Engineer: What is the target, and where does the binder sit on it?

Analyst: It is a bacterial phosphoribosyl-ATP diphosphatase, an enzyme of histidine biosynthesis. The site is a helical surface mixing aromatic and aliphatic side chains with many acidic ones and a few lysines. All structures and outcomes here are computed predictions, and none comes from an experiment.

Engineer: The target sequence is: MSKDWVDDIYQMQSKYRTRDWVENNPEKLKEFLKFRIAFLQEELDETRQAYMLNDAEEVVDGLIDLCVVAIGTLDAFGVDPYKAWDEVLYANMRKNVGVKAERPNPLGLPDLVKPEDWEAPSHKGNHGKFNDI

The starting binder, a nanobody, is: QVQLQESGGGLVQAGGSLRLSCTASGRRRSLSVMGWFRQAPGKEREFVATVNRLLGITDYADSVKGRFTISRDNAKNTVYLQMNSLKPEDTAVYYCAADRWGFELTLENADYWGQGTQVTVSS

In silico complex, binder last:
């Protein structure tokens, strides 16, 4: 049973030779990114449709497929997904659980409140080939 | 799970035309690429044409460019191969193939295959 989705998807992308294709086709990267974004949109649409049809199997599959496409796109464009993940995780884990005074919380759900020294995640230096489109 | 069914093969005179169809059935989830390969007797299976479903981008083997046209009907989960100006060397079993994830369709990444349909071009 795998516990490292980033490594799993790296191996999947190797099987499809996606990184090799990207290296050999730099002029097509804009079109490839458009393809991956369209793929994410379709997976989201299919997941919404599964929800509307009460199809739990397809909801689960669609949510997983969104992760596969997203992580695979970071991998294909040479972003370090672990570093990107840590930036987001660290920023969110520094927030405190509370209720923001300035907005309604009608469901009573926990909310995250920023400390005064909180910093947003930064992916500077980890944009991969997204700078080259 | 996903099944591909070809139709439209047959016997045709050189210079004639045929239109192949391939319909995907099974789960509702779309396949990202679909296309056609062919295998003549005693030869290796070779690429013919492909279409990327999401962007509409097509590609063709050099041997069929200008004569064959691939198209799709997403509502019917069907791809078509219009084959014009057929030559005896186009005689082969034509296989529909598809993949869930790929940007391009290759022999290595094609996860789904049809049973094949015979196209015979007589001189």
């Amino acid at each position: 049973m795998s516990k490292d989705w980033v490594d799993d998807i790296y191996q999947m992308q190797s099987k499809y030779r996606t990184r090799d294709w990207v290296e050999n086709n730099p002029e097509k990267l804009k079109e490839f990114l458009k393809f991956r974004i369209a793929f994410l949109q379709e997976e989201l649409d299919e997941t919404r449709q599964a929800y509307m049809l009460n199809d739990a199997e397809e909801v689960v599959d669609g949510l997983i497929d969104l992760c596969v496409v997203a992580i695979g796109t970071l991998d294909a464009f040479g972003v370090d997904p672990y570093k990107a993940w840590d930036e987001v995780l660290y920023a969110n884990m520094r927030k405190n659980v509370g209720v923001k005074a300035e907005r309604p919380n009608p469901l009573g759900l926990p909310d995250l409140v920023k400390p005064e020294d909180w910093e947003a995640p930064s992916h500077k230096g980890n944009h991969g080939k997204f700078n080259d489109i | 799970q996903v099944q591909l069914q070809e139709s439209g093969g047959g016997l045709v005179q050189a210079g004639g035309s045929l239109r192949l169809s391939c319909t995907a059935s099974g789960r509702r989830r779309s396949l990202s690429v679909m296309g056609w390969f062919r295998q003549a007797p005693g030869k290796e299976r070779e690429f013919v044409a492909t279409v990327n479903r999401l962007l509409g981008i097509t590609d063709y083997a050099d041997s069929v460019k200008g004569r064959f046209t691939i198209s799709r009907d997403n509502a019917k989960n069907t791809v078509y191969l219009q084959m014009n100006s057929l030559k005896p060397e186009d005689t082969a079993v034509y296989y529909c193939a598809a993949d869930r994830w790929g940007f391009e369709l290759t022999l290595e990444n094609a996860d789904y295959w049809g049973q094949g349909t015979q196209v015979t071009v007589s001189s």

Numbering runs sequentially along each chain, with no antibody scheme. Each round is compared with the reference, the best design so far. What does F103D do?

Analyst: The binder's Phe103, in CDR3, rests against the target's Trp21 and Phe32. With aspartate, predicted affinity falls. The model cannot place the binder reliably, so there are no new contacts to read. A charge is probably a poor fit among those aromatic rings. Phe103 stays.

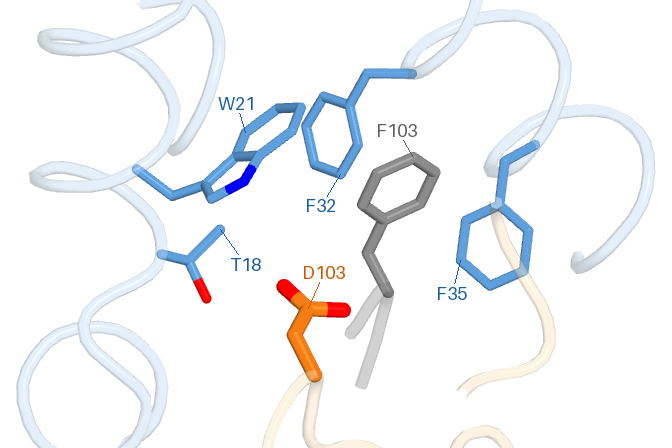
F103D beside target Thr18, Trp21, Phe32 and Phe35, with the old side chain gray, the new one orange and target residues blue. Throughout, dashed lines are the polar contacts of just the one model drawn; only those that persist from model to model count as bonds in the text.

Engineer: What about R53N, in CDR2?

Analyst: Arg53 forms a salt bridge with the target's Glu42. Computed binding hardly moves when it is replaced. Asn53 makes no lasting contact, while the binder's Arg29 and Ser30 settle against target Glu46 and Glu42. The bridge may be worth little, or those contacts may compensate. The reference is unchanged.

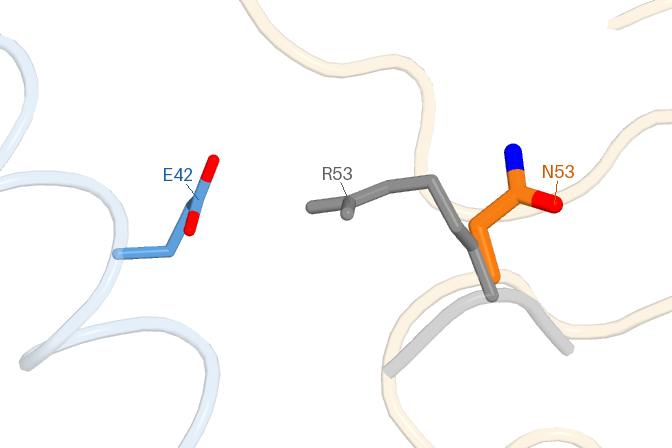
R53N with target Glu42.

Engineer: And L54A, next door?

Analyst: Leu54 lies against the target's Phe35 and Phe39. The variant is predicted to bind about as tightly as the reference. Alanine still reaches Phe35 but loses Phe39, which suggests that leucine's extra bulk adds little. The substitution is not kept.

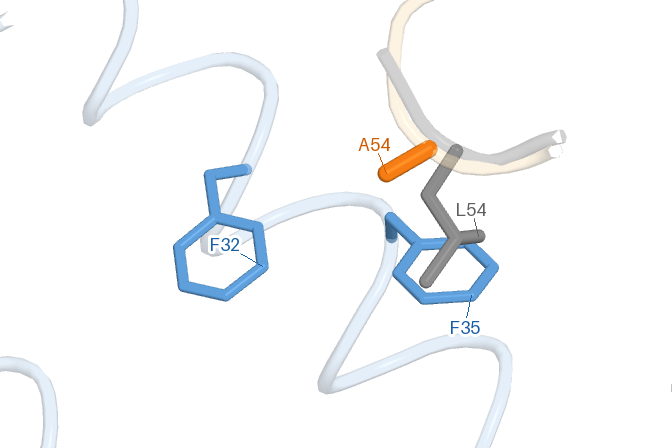
L54A with target Phe32 and Phe35, the old binder overlaid on the new pose.

Engineer: How does the pair N52D/D99G fare?

Analyst: Asn52, in CDR2, has no persistent contact with the target, and Asp99, in CDR3, only grazes its Tyr16. Predicted affinity stays level. Neither new residue engages the target. Elsewhere, the binder's Leu54 meets target Glu31 and its Glu104 pairs with target Arg17, while its Trp101 loses target Asp65. These shifts may cancel, and neither substitution carries forward.

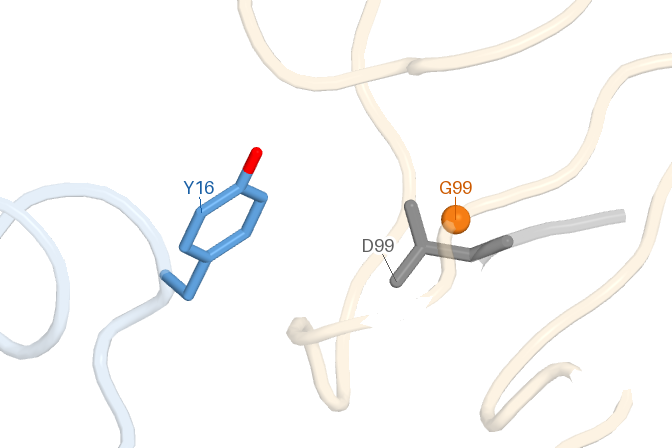
D99G with target Tyr16.

Engineer: What happens with F103V?

Analyst: This again replaces the ring lying against target Trp21 and Phe32. By the model, the variant is about as likely to bind as the reference. Valine keeps Trp21 and trades Phe32 for Thr18. Given the aspartate result, nonpolar character seems to matter more here than a ring. The reference keeps Phe103.

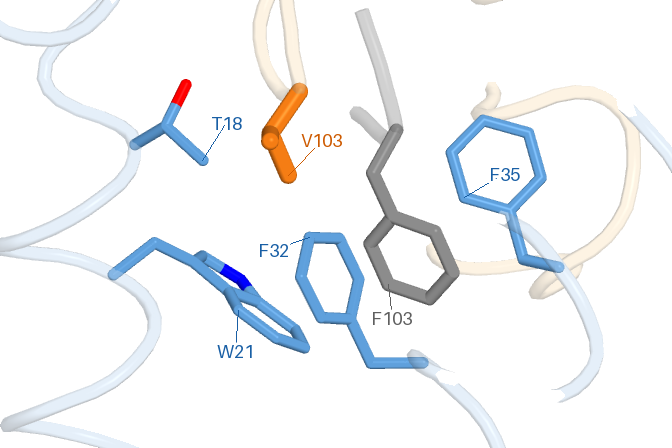
F103V with target Thr18, Trp21, Phe32 and Phe35.

Engineer: What does G102M do?

Analyst: Gly102, in CDR3, has no side chain and no regular contact with the target. With methionine, predicted affinity rises. Met102 lies against the target's Tyr16, and its neighbors gain too: Phe103 reaches target Glu31, and Glu104 forms a salt bridge with target Lys28. The flexible, nonpolar side chain probably covers unused surface and helps seat the loop. This design becomes the reference.

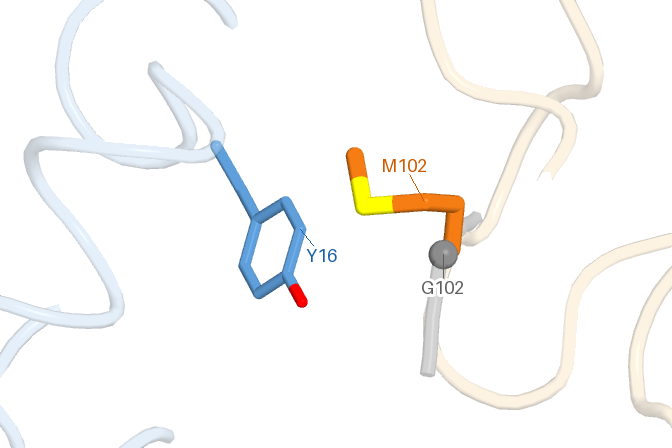
G102M with target Tyr16.

Engineer: And I57T, in CDR2?

Analyst: Ile57 just brushes the target's Glu31. The substitution leaves computed binding about where it is. Threonine brushes the same residue, and the binder's Leu55 gains a contact with it. Exchanging one glancing contact for another seems to count for little, so Ile57 remains.

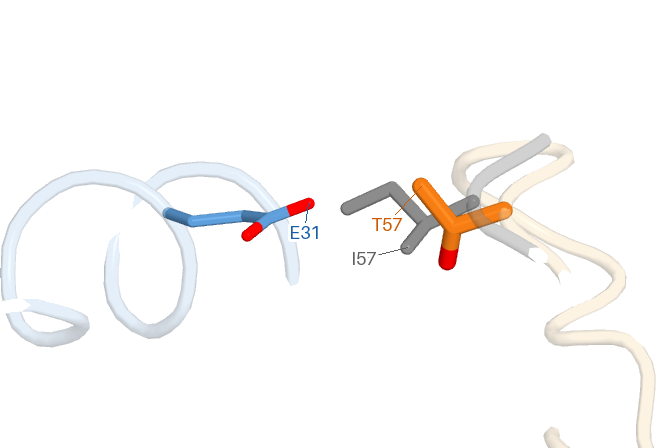
I57T with target Glu31.

Engineer: What comes of W101H?

Analyst: In the reference, this CDR3 tryptophan nestles among the target's Met12, Phe39, Asp65, Val68 and Val69. The histidine variant is a far poorer predicted binder, and the model finds no trustworthy placement for it. A smaller, more polar ring presumably cannot fill this mostly hydrophobic pocket, which points to Trp101 as an anchor. It stays.

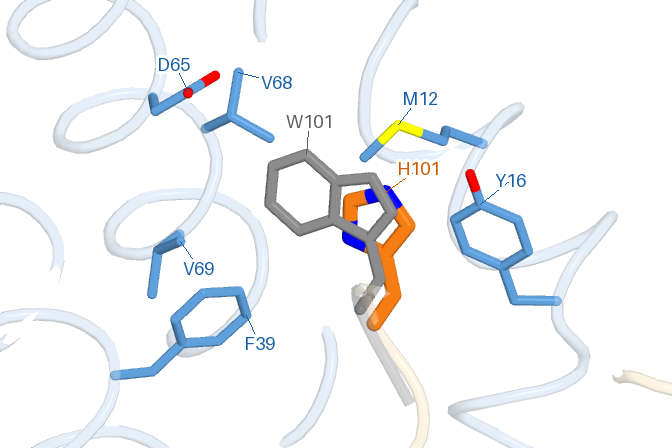
W101H with target Met12, Tyr16, Phe39, Asp65, Val68 and Val69.

Engineer: How about L54K?

Analyst: Leu54 now touches the target's Phe35, Ala38, Phe39 and Glu42. With lysine, the design is predicted to bind more tightly. Lys54 keeps the three nonpolar contacts and forms a salt bridge with Glu42. Since alanine made little difference, the gain likely comes from the charge, delivered on a chain long enough to lie across the hydrophobic patch. Lys54 joins Met102 in the reference.

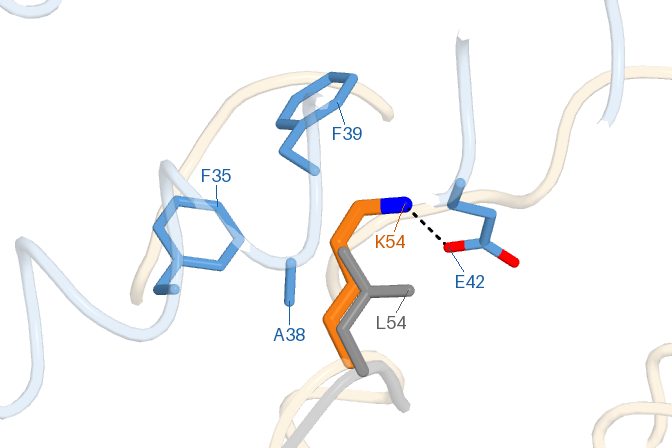
L54K with target Phe35, Ala38, Phe39 and Glu42.

Engineer: What does E104R do, in CDR3?

Analyst: Glu104 leans on the target's Trp21, hydrogen-bonds to it and forms a salt bridge with its Lys28. Computed binding goes down sharply with arginine. Those interactions vanish, and a positive charge sits close to Lys28, where repulsion is likely. Although much of the site is acidic, this corner appears to want a negative partner. Glu104 is retained.

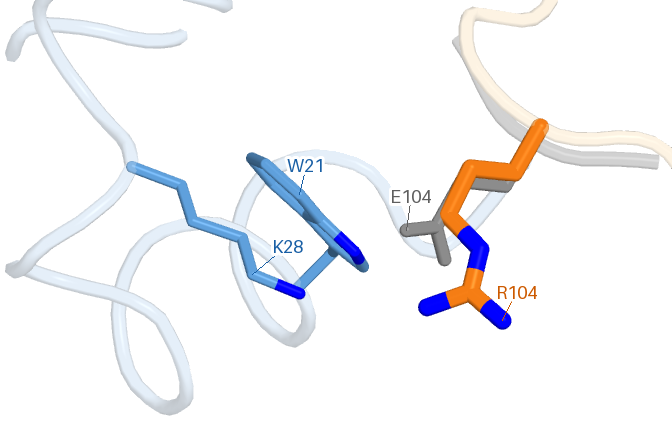
E104R with target Trp21 and Lys28.

Engineer: And F103W?

Analyst: In the current reference, Phe103 contacts target Trp21, Glu31, Phe32 and Phe35. The variant is much less likely to bind, by the model. Tryptophan keeps the three aromatic partners but loses Glu31. The binder's Lys54 gains some packing against target Glu42, while its Glu104 loses the bridge to Lys28. The larger ring may nudge the loop out of position, though the contacts only partly explain so large a drop. Phe103 stays.

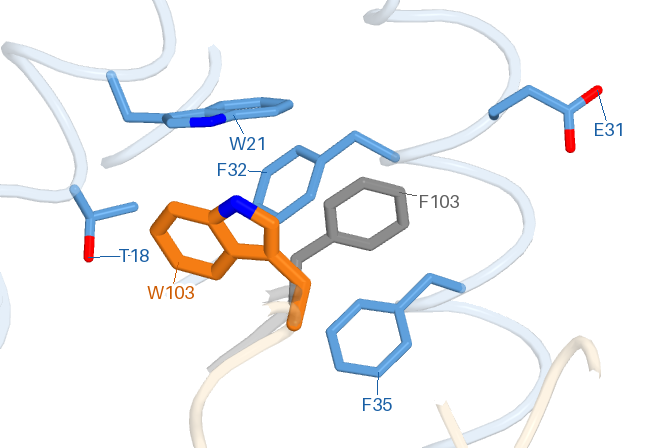
F103W with target Thr18, Trp21, Glu31, Phe32 and Phe35.

Engineer: What about R53Y?

Analyst: Arg53 at this point only skims the target's Glu42. Predicted affinity is essentially unchanged, and tyrosine finds no stable partner. Together with the asparagine result, this suggests that position 53 contributes little. The reference keeps its arginine.

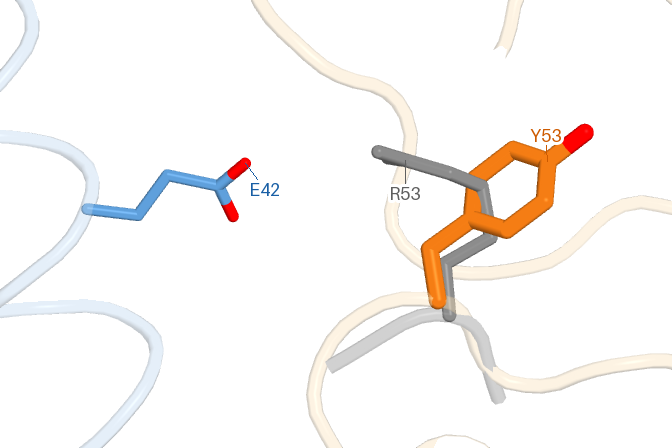
R53Y with target Glu42.

Engineer: What does I57T do now that the reference carries Lys54?

Analyst: Here Ile57 sits against the target's Glu31. This time the variant is a better predicted binder. Thr57 has no consistent contact, the binder's Ser30 gains one with target Glu42, and its Asp111 loses a hydrogen bond to target Tyr16. These changes do not explain the gain. The same substitution was neutral earlier, so its effect may depend on the surrounding loop. Thr57 carries forward.

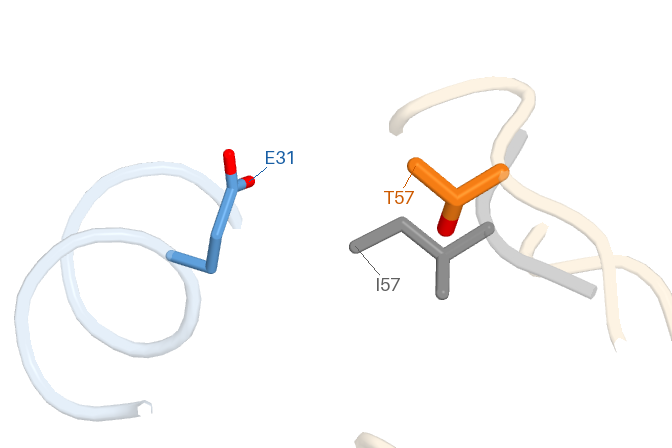
I57T with target Glu31.

Engineer: And M102F?

Analyst: Met102 rests on the target's Tyr16. With phenylalanine, the design is predicted to bind more weakly. The new ring also touches Tyr16, so the contacts offer no clear reason. Methionine may adapt to the space better than a rigid ring does. It stays in the reference.

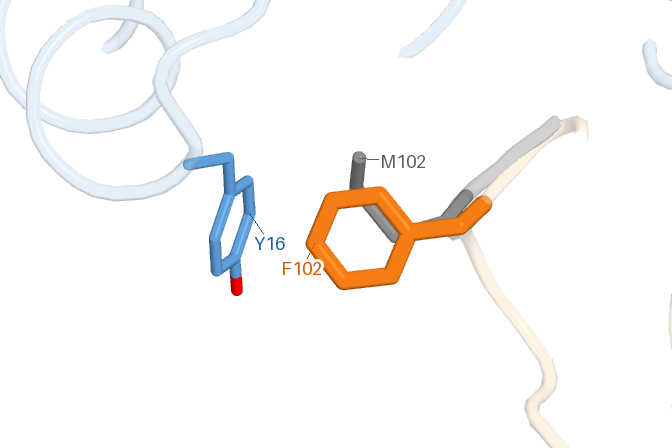
M102F with target Tyr16.

Engineer: How does K54R/L55I fare?

Analyst: Lys54 lies along target Phe35, Ala38 and Phe39 and pairs with Glu42, while Leu55 touches target Lys34 and Phe35. Computed binding goes up. Arg54 keeps both phenylalanines and the salt bridge but lets go of Ala38. Ile55 keeps Phe35 and trades Lys34 for Glu31, which the binder's Thr57 now also meets. In CDR1, Arg29 loses a bridge to target Glu43, and Ser30 loses its contact with Glu42. CDR2 may fit the helix better, but neither substitution can be credited alone. Both are kept.

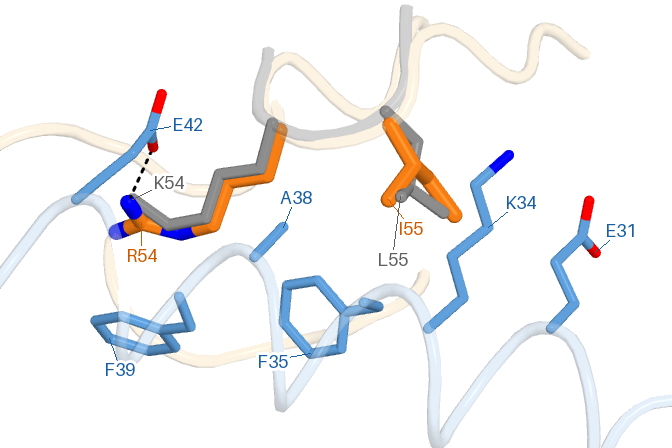
K54R/L55I with target Glu31, Lys34, Phe35, Ala38, Phe39 and Glu42.

Engineer: Which design is best overall?

Analyst: That one, carrying L54R/L55I/I57T/G102M relative to the start. Its predicted affinity is far higher than the starting binder's, and its interface is modelled with confidence. The sequence is: QVQLQESGGGLVQAGGSLRLSCTASGRRRSLSVMGWFRQAPGKEREFVATVNRRIGTTDYADSVKGRFTISRDNAKNTVYLQMNSLKPEDTAVYYCAADRWMFELTLENADYWGQGTQVTVSS

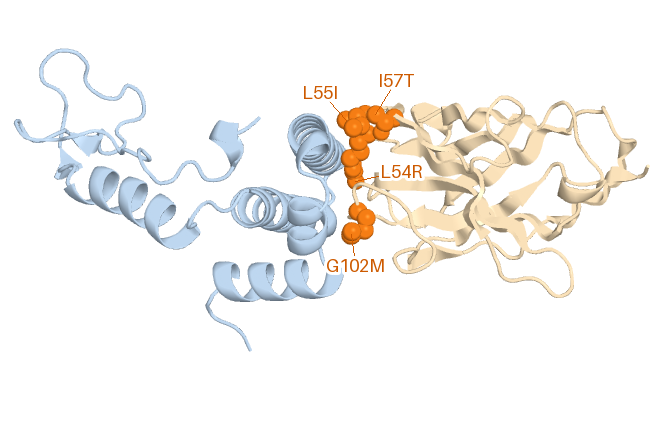
The whole final complex, with the target pale blue, the binder pale orange and side chains that differ from the start as orange spheres.

Engineer: So what does this target want from a binder?

Analyst: The predictions favor a nonpolar CDR3 core with well-matched charges around it. Binder Trp101 fills the pocket formed by target Met12, Tyr16, Phe39 and Val68, and Met102 covers Tyr16. Position 103 suits a moderately sized nonpolar side chain beside target Trp21, and position 104 an acid facing Lys28.

In CDR2, they favor a long, positive side chain at 54 that crosses target Phe35 and Phe39 to reach Glu42. Ile55 and Thr57 accompany it on less clear evidence, and position 53 is tolerant. The binder's Arg27, Arg29 and Arg100 pair with the acidic patch of Glu43, Glu58, Asp61 and Asp65, though no round tests them.

The predictions weigh against histidine at 101, phenylalanine at 102, aspartate or tryptophan at 103, and a positive charge at 104.